# A helical minibinder for ribosome-binding factor A

The starting design was an 84-residue, three-helix minibinder modelled against bacterial ribosome-binding factor A. All structures here were computed, and every effect on binding comes from a calculation rather than an experiment.

Target sequence: MKLVTKRQARVGDLLARTIAEMIHRKIKDPRIDGVTITGVDVSMDLKIGRVFFCIHNEDNRDQAQQGLDSSAGYLRHELRKMLRLKNVPVLSFQYDTSFEYGSKIDSILEDIEKDEKPGS

Starting design: DLKEAVDETEDVLIEFALLVKASNKKKEFLETLKDLAYNFHRLARPYVAIVENGDTDEEKIQSLKEEFEELKALTEESIEEAQQ

Folding the sequences together gives this model.
């Protein structure tokens, strides 16, 4: 019995995990570096997927927003291929206002991935 | 009560993250840490919505509290494994 990720019965949870993996593995836009996908809410008619994100450095949130908006078409195309869906919702990216929760954890994670050194 | 569960879960996650950072086995635990952190963020969003909207739905509040408590317990198990 692991985390809720093994209990994904909802389309939003599947999309969030898939988008996070694509951002991590496939997108090299520096504006999106450090972006964390925190969730996806899909409208009941499946036309709109609201993708929530946060970023460690708040000064970069506008650049992250722009980079994600620029990637929305690509991400939607890749989702269609990976999930074999005819109708993938239009992706709308929105900054997650609950980001304060977990921000310290995210900072430590970033330090670990850099493998540089003790944070101050 | 729900606030306490959120705060305690975050504290334990920070403890685990620092333990992994100090460990020579970062690769072994990094994916687990990322999964735990992802779930914390996923749960934080409905929590903030409850607080901002003044939601008093006791079933929703209790269900969310239980999810945070489960996440905390999984994180504590991960800490024990990393200290072995």
């Amino acid at each position: 019995m692991k985390l809720v990720t093994k209990r994904q019965a909802r389309v939003g949870d599947l999309l969030a995990r898939t988008i996070a993996e694509m951002i991590h593995r496939k997108i090299k836009d520096p504006r999106i570096d450090g972006v964390t996908i925190t969730g996806v809410d899909v409208s009941m008619d499946l036309k709109i997927g609201r993708v929530f994100f946060c970023i460690h450095n708040e000064d970069n949130r506008d650049q992250a927003q722009q980079g994600l908006d620029s990637s929305a078409g690509y991400l939607r195309h890749e989702l269609r291929k990976m999930l074999r869906l005819k109708n993938v919702p239009v992706l709308s990216f929105q900054y997650d206002t609950s980001f304060e929760y977990g921000s310290k954890i995210d900072s430590i994670l970033e330090d670990i991935e850099k493998d540089e050194k003790p944070g101050s | 009560d729900l606030k306490e569960a959120v705060d305690e879960t975050e504290d334990v996650l920070i403890e685990f993250a620092l333990l992994v950072k100090a460990s020579n086995k970062k690769k072994e635990f990094l994916e687990t840490l990322k999964d735990l952190a992802y779930n914390f963020h996923r749960l934080a969003r409905p929590y903030v919505a409850i607080v901002e909207n003044g939601d008093t739905d006791e079933e929703k509040i209790q269900s969310l509290k239980e999810e945070f408590e489960e996440l905390k317990a999984l994180t504590e198990e991960s800490i024990e494994e990393a200290q072995q």

Binder helix 1 lay along the target's C-terminal helix, setting L13, A17, L18, V20 and K21 against a hydrophobic strip of target I105, I108 and I112. Helix 2 surrounded target Y101 with F40, A44, Y47 and V48, while its H41 hydrogen-bonded to target D106 and its R45 paired with target D41. Helices 2 and 3 also met the target's N-terminal segment around L3. This design was the first lead.

1. The predicted effect of K21->V/R45->I was negative. In the current lead, K21 lay across target I108 and I112 and formed a salt bridge with target D111, while R45 met target D41, F52 and D96. Removing two positive charges near acidic residues may explain the result, but the candidate could not be placed reliably, and neither change was kept.

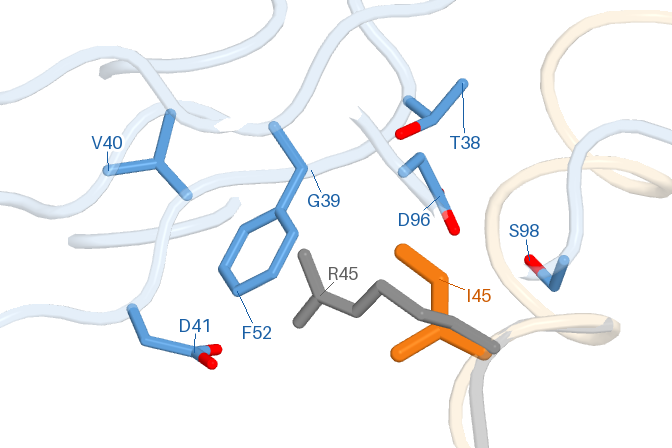
R45->I overlaid on the earlier pose near target D41, F52 and D96, with the old side chain gray, the new one orange and target residues blue. Throughout, dashed lines are the polar contacts of just the one model drawn; the text goes by what most predictions agree on, which may be fewer bonds.

2. H41->R/L74->A had a neutral predicted effect and was not adopted. Like histidine, arginine hydrogen-bonded to the backbone of target Y101; it also reached the backbone of target F99 and formed a salt bridge with target D106. Alanine gave up the contact with target L3. Either both changes were tolerated or their effects cancelled.

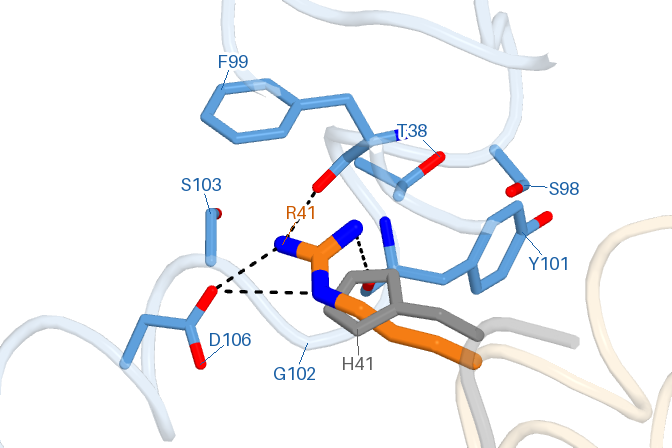
H41->R beside target F99, Y101, G102 and D106.

3. For R45->H/V48->I, the predicted effect was negligible. Histidine lost the salt bridge to target D41 but stayed against target F52 and hydrogen-bonded to target D96. The larger isoleucine added contacts with target F52 and T97, perhaps offsetting the lost charge pair. The starting design remained the current lead.

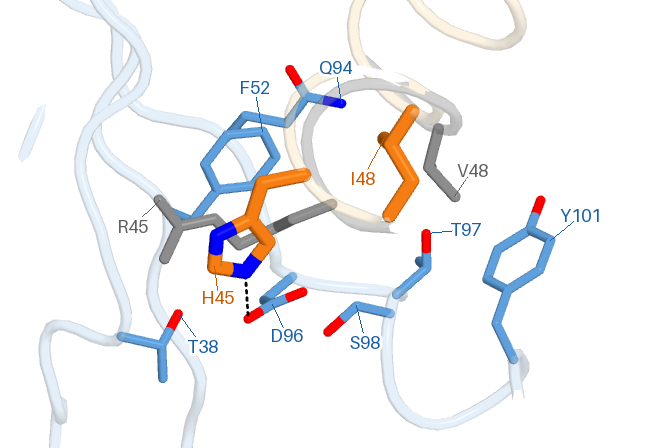
R45->H/V48->I near target F52, D96, T97 and Y101, with the old binder overlaid on the new pose.

4. L74->I was neutral in its predicted effect and was set aside. Both side chains reached target L3 from helix 3, suggesting that this hydrophobic contact was indifferent to where the side chain branched.

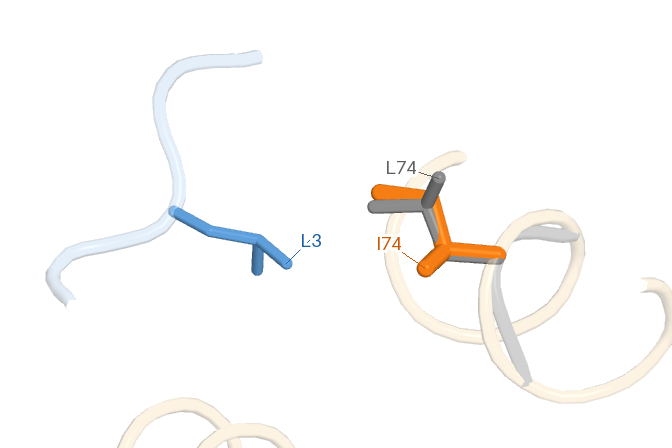
L74->I beside target L3, with the old binder overlaid on the new pose.

5. E67->A gave a positive predicted effect and became the current lead. Glutamate on helix 3 had no stable partner, whereas alanine rested against target M1. On helix 2, D35 gained a salt bridge to target R10, and Y38 met target A9 and G12. A small, uncharged side chain may have let the target's N-terminal region settle more favorably.

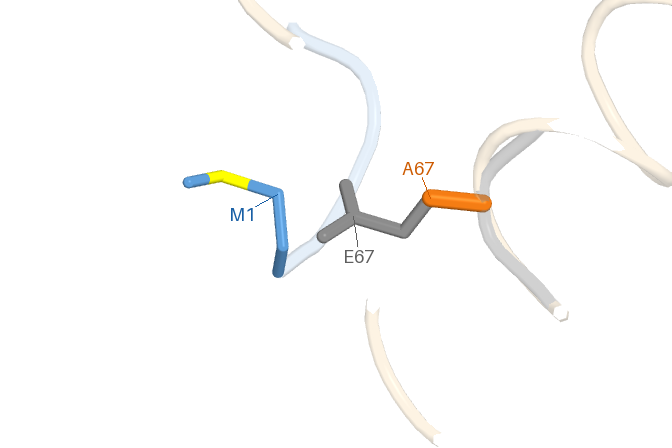
E67->A beside target M1, with the old binder overlaid on the new pose.

6. With E52->S/A67->E, the predicted effect was negative, so E52 and A67 stayed. Position 52 only grazed target T97 in either form. The restored glutamate did touch target M1, but D35 lost its salt bridge, and Y38 lost contact with target G12 and the backbone of target V40. The seating of helix 2 may thus have mattered more than merely reaching the methionine.

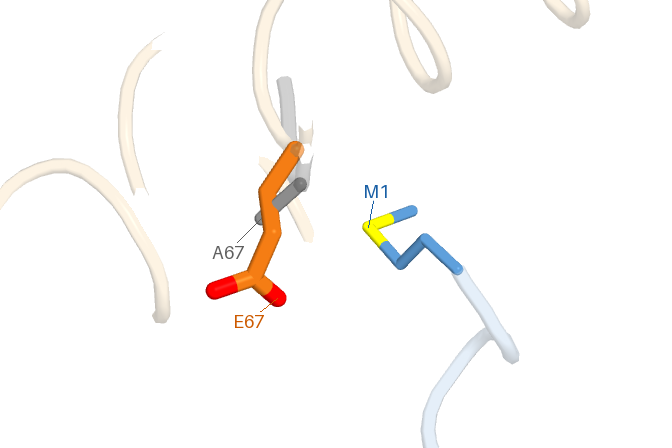
A67->E next to target M1.

7. F40->Y/H41->Y had a strongly negative predicted effect and was rejected. F40 had packed against target Y101 and G102, while H41 hydrogen-bonded to target D106 and the backbone of target Y101. Larger side chains may have crowded this close approach to the target's main chain, although the candidate yielded no dependable structure to show it.

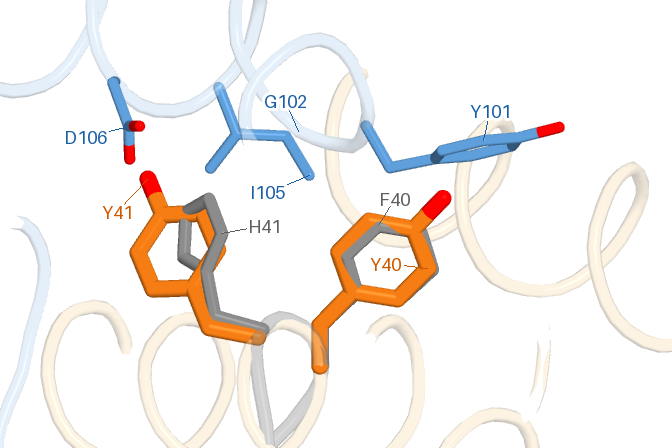
F40->Y/H41->Y overlaid on the earlier pose near target Y101, G102, I105 and D106.

8. The predicted effect of K21->R/E70->F was strongly negative, leaving the current lead in place. Arginine preserved lysine's contacts, while position 70 switched from target L3 to M1. Helix 2 lost contacts with target V4, R10 and E113. The bulky ring may have displaced the target's N-terminal segment, but the two changes were not tested separately.

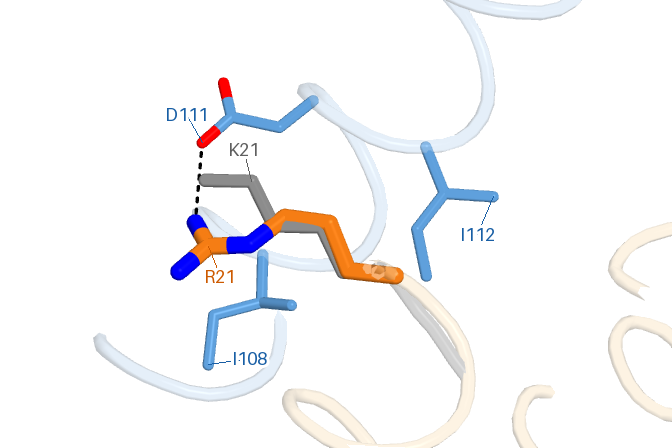
K21->R near target I108, D111 and I112, with the old binder overlaid on the new pose.

9. L71->F produced a large negative predicted effect and was discarded. Leucine on helix 3 had packed against target L3. A broad, rigid ring may not have fitted the same space, though the candidate's placement was too uncertain to confirm this.

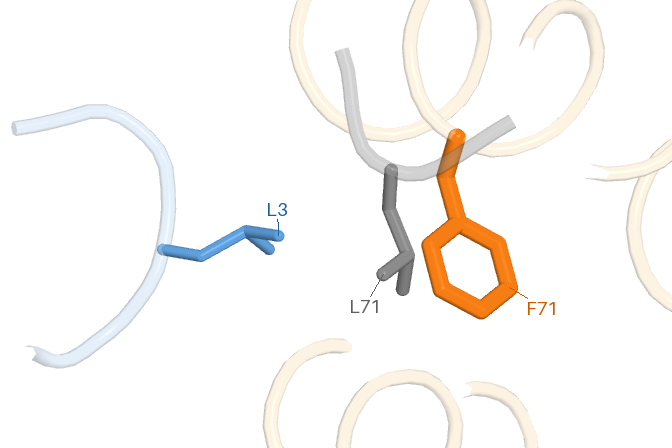
L71->F beside target L3.

10. For F40->L, the predicted effect was negative, and phenylalanine was retained. Its ring had rested on target Y101 and G102, whereas leucine only brushed target G102 and I105. Other helix 2 contacts, with target R10, I112 and E113, also disappeared. A flat ring probably covered the backbone exposed at glycine better than a branched side chain could.

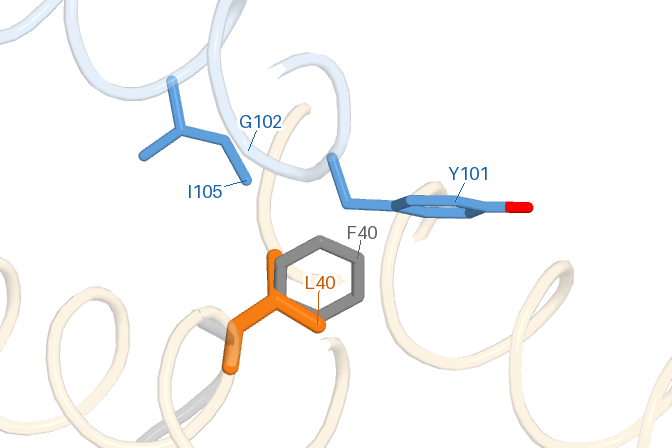
F40->L near target Y101, G102 and I105.

11. R45->Y was negative in its predicted effect and was not kept. Tyrosine still touched target F52 but replaced the salt bridge to target D96 with simple packing. D35 also lost its pairing with target R10. An uncharged ring appeared to suit this acidic patch less well than arginine.

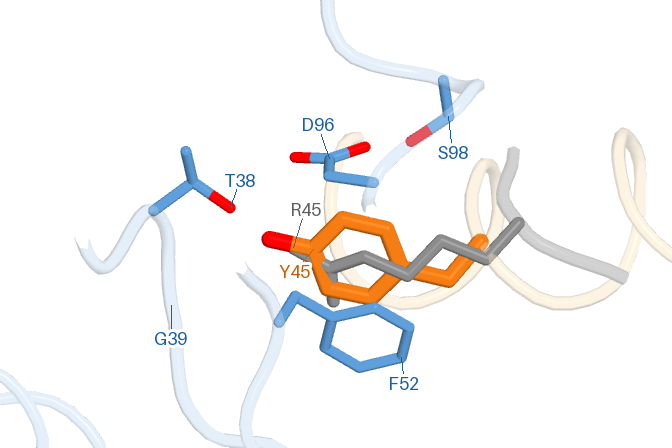
R45->Y near target F52, D96 and S98.

12. R42->Y had a positive predicted effect and was carried forward. Arginine had formed a salt bridge with target D41 and a hydrogen bond to the backbone of target K2. Tyrosine gave up both, kept the packing against target V4 and D41, and added target M1, while binder R45 gained contact with target D41. Aromatic coverage seemed more useful here than charge.

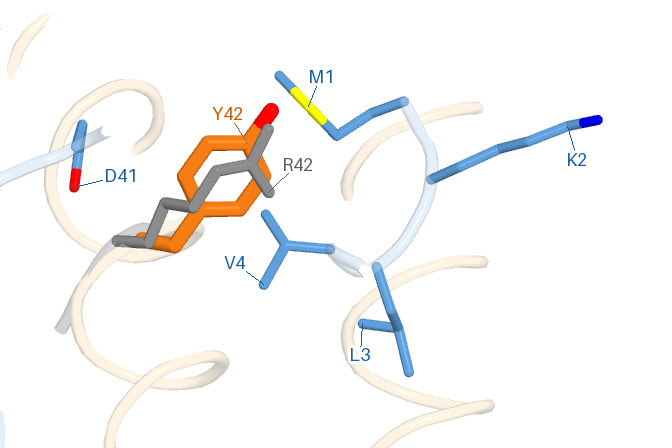
R42->Y among target M1, K2, V4 and D41.

13. The predicted effect of D1->S/Y42->W was positive, and both changes entered the current lead. Binder position 1 made no lasting contact in either form. Tryptophan kept tyrosine's packing partners and hydrogen-bonded to the backbone of target K2, while Y38 gained a bond to the backbone of target V42. These bonds may have helped, but the paired changes left the source of the gain unresolved.

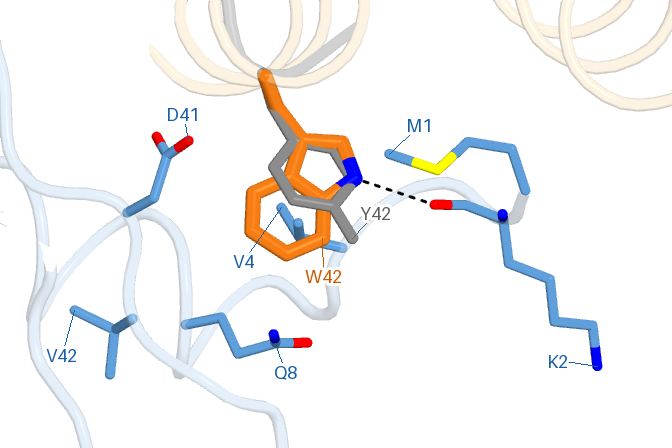
Y42->W among target M1, K2, V4, D41 and V42.

14. E31->L/Y38->L brought a strongly negative predicted effect and was dropped. Position 31 remained at the fringe of target R10. Leucine at 38 still met target V4 and A9 but lost tyrosine's packing on target G12 and V40 and its hydrogen bonds to the backbone of target V40 and V42. Losing this link between a target helix and strand was the likelier cause.

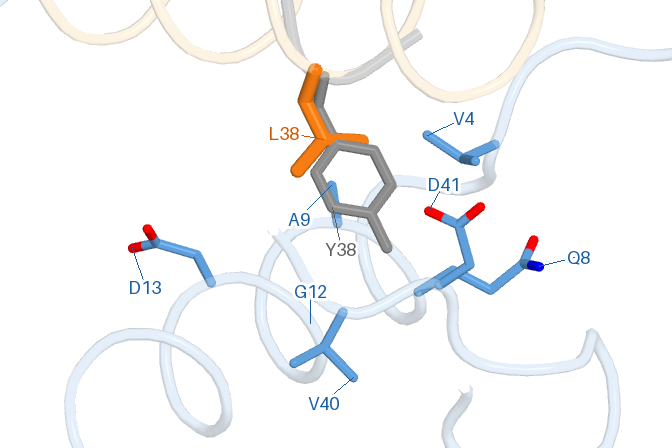
Y38->L near target V4, A9, G12 and V40.

15. With A17->S/D35->Y, the predicted effect was positive, making this candidate the current lead. Serine touched target I108 as alanine had. Tyrosine exchanged the salt bridge to target R10 for packing along target V4, T5, K6 and A9, plus a hydrogen bond to the backbone of target V4. That broader footprint plausibly contributed, although neither change was isolated.

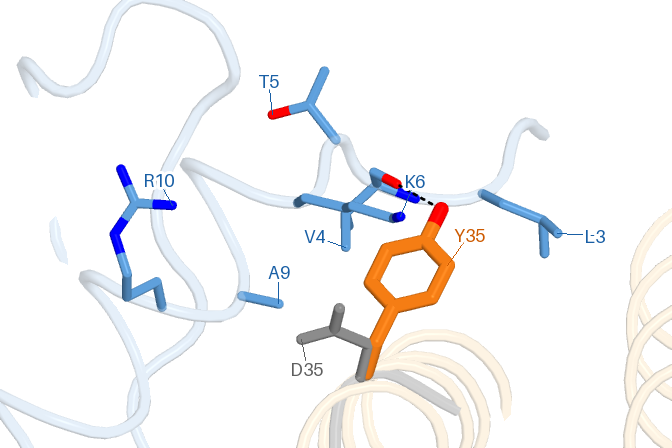
D35->Y beside target V4, T5, K6, A9 and R10.

16. L43->Y/R45->N had a large negative predicted effect, and neither change was retained. Tyrosine added hydrogen bonds to the backbone of target K2 and L3, but W42 lost its own bond to target K2. Asparagine bonded to target S98 while forfeiting salt bridges to target D41 and D96. The new bonds apparently could not repay the lost charge pairs and disturbed neighbors.

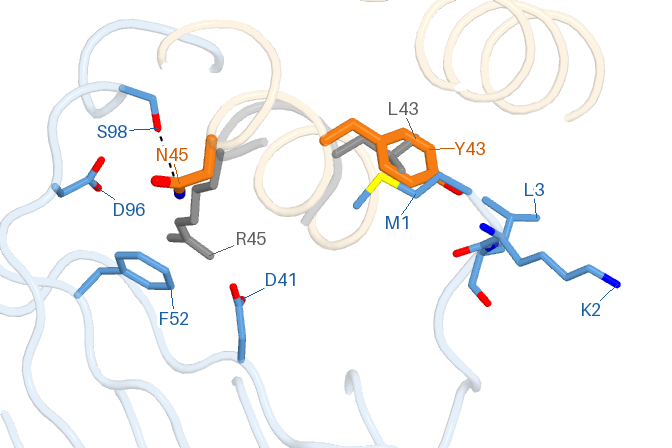
L43->Y/R45->N near target K2, L3, D41, D96 and S98.

17. For Y38->W, the predicted effect was strongly negative, so tyrosine stayed. Tryptophan packed against target A9, G12, D13 and G39 but lost target V4 and both hydrogen bonds to the backbone of target V40 and V42. This single change suggested that the site depended on tyrosine's shape and hydroxyl group, which extra aromatic surface could not replace.

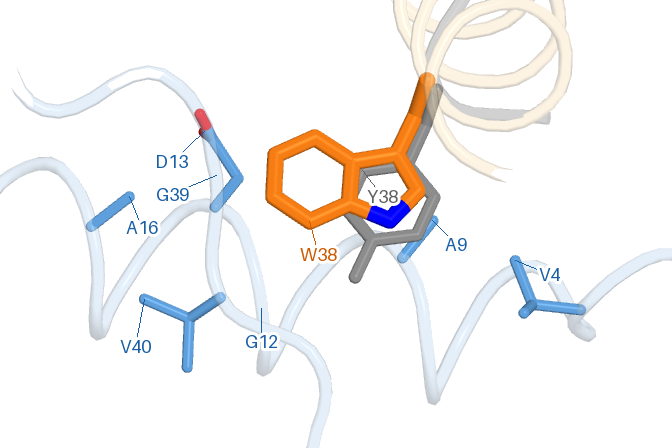
Y38->W among target A9, G12, D13, G39 and V40.

18. L18->F/E70->T had no appreciable predicted effect, and the current lead stood. Phenylalanine kept the contact with target I108 and added target K104, while the shorter threonine nearly lost touch with target L3. Binder E52 gained a hydrogen bond to target T97. Small gains and losses may have balanced.

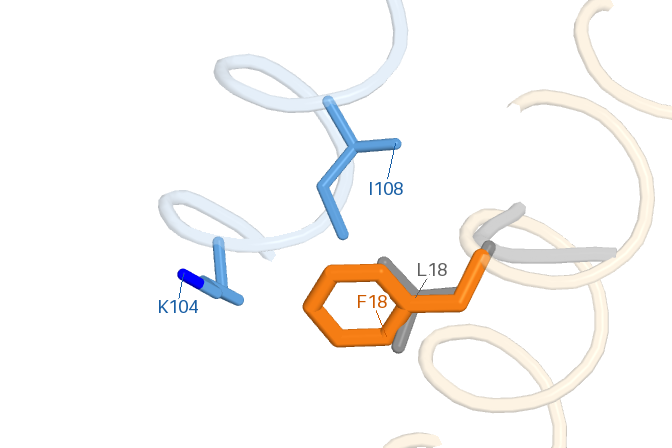
L18->F beside target K104 and I108.

19. The predicted effect of W42->Y was neutral, and tryptophan was kept. Tyrosine preserved the packing on target M1, V4 and D41 without the hydrogen bond to target K2. That bond therefore seemed dispensable, and the gain in candidate 13 could not safely be assigned to tryptophan alone.

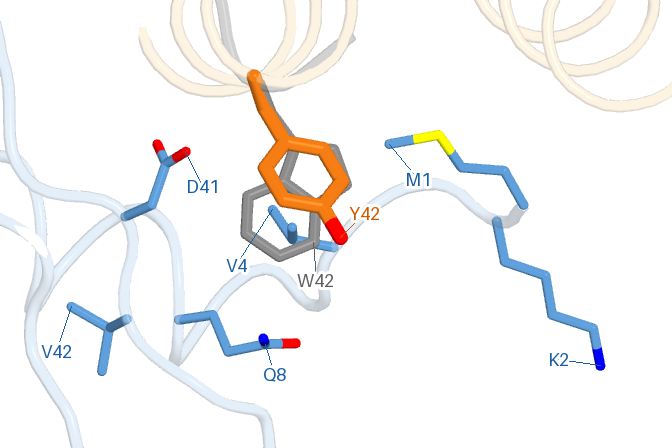
W42->Y among target M1, K2, V4 and D41.

The best design overall was candidate 15, which carried D1->S/A17->S/D35->Y/R42->W/E67->A relative to the start. Together these changes had a strongly positive predicted effect, and the interface was modelled with confidence.

Final design: SLKEAVDETEDVLIEFSLLVKASNKKKEFLETLKYLAYNFHWLARPYVAIVENGDTDEEKIQSLKEAFEELKALTEESIEEAQQ

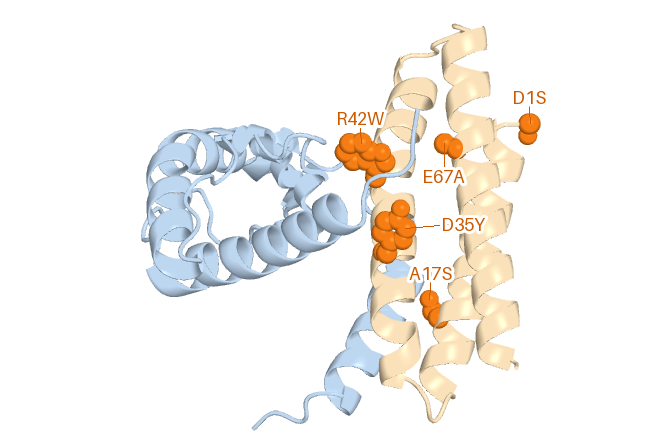
The final complex, with the target pale blue, the binder pale orange and side chains that differ from the start as orange spheres.

Against this target, the predictions favor an interface centered on binder helix 2. They prefer tyrosine at 38, bonding to the backbone of target V40 and V42, and phenylalanine at 40, covering target Y101 and G102. Position 41 suits a hydrogen-bond donor for target D106, with histidine retained and arginine tolerated in a paired change. Either tyrosine or tryptophan serves at 42. Arginine at 45 complements target D41 and D96, although histidine was tolerated alongside I48.

Around that center, the favored design holds the target's N-terminal region with a small alanine at 67 and, on evidence from a paired change, tyrosine at 35. Helix 1 covers target I105, I108 and I112, with K21 reaching target D111. The predictions argue against leucine at 40, tryptophan at 38, tyrosine at 45 and phenylalanine at 71. Paired changes also caution against leucine at 38, tyrosines at both 40 and 41, isoleucine or asparagine at 45, and large rings at 43 or 70, where added bulk may disturb the fit around target M1 and L3.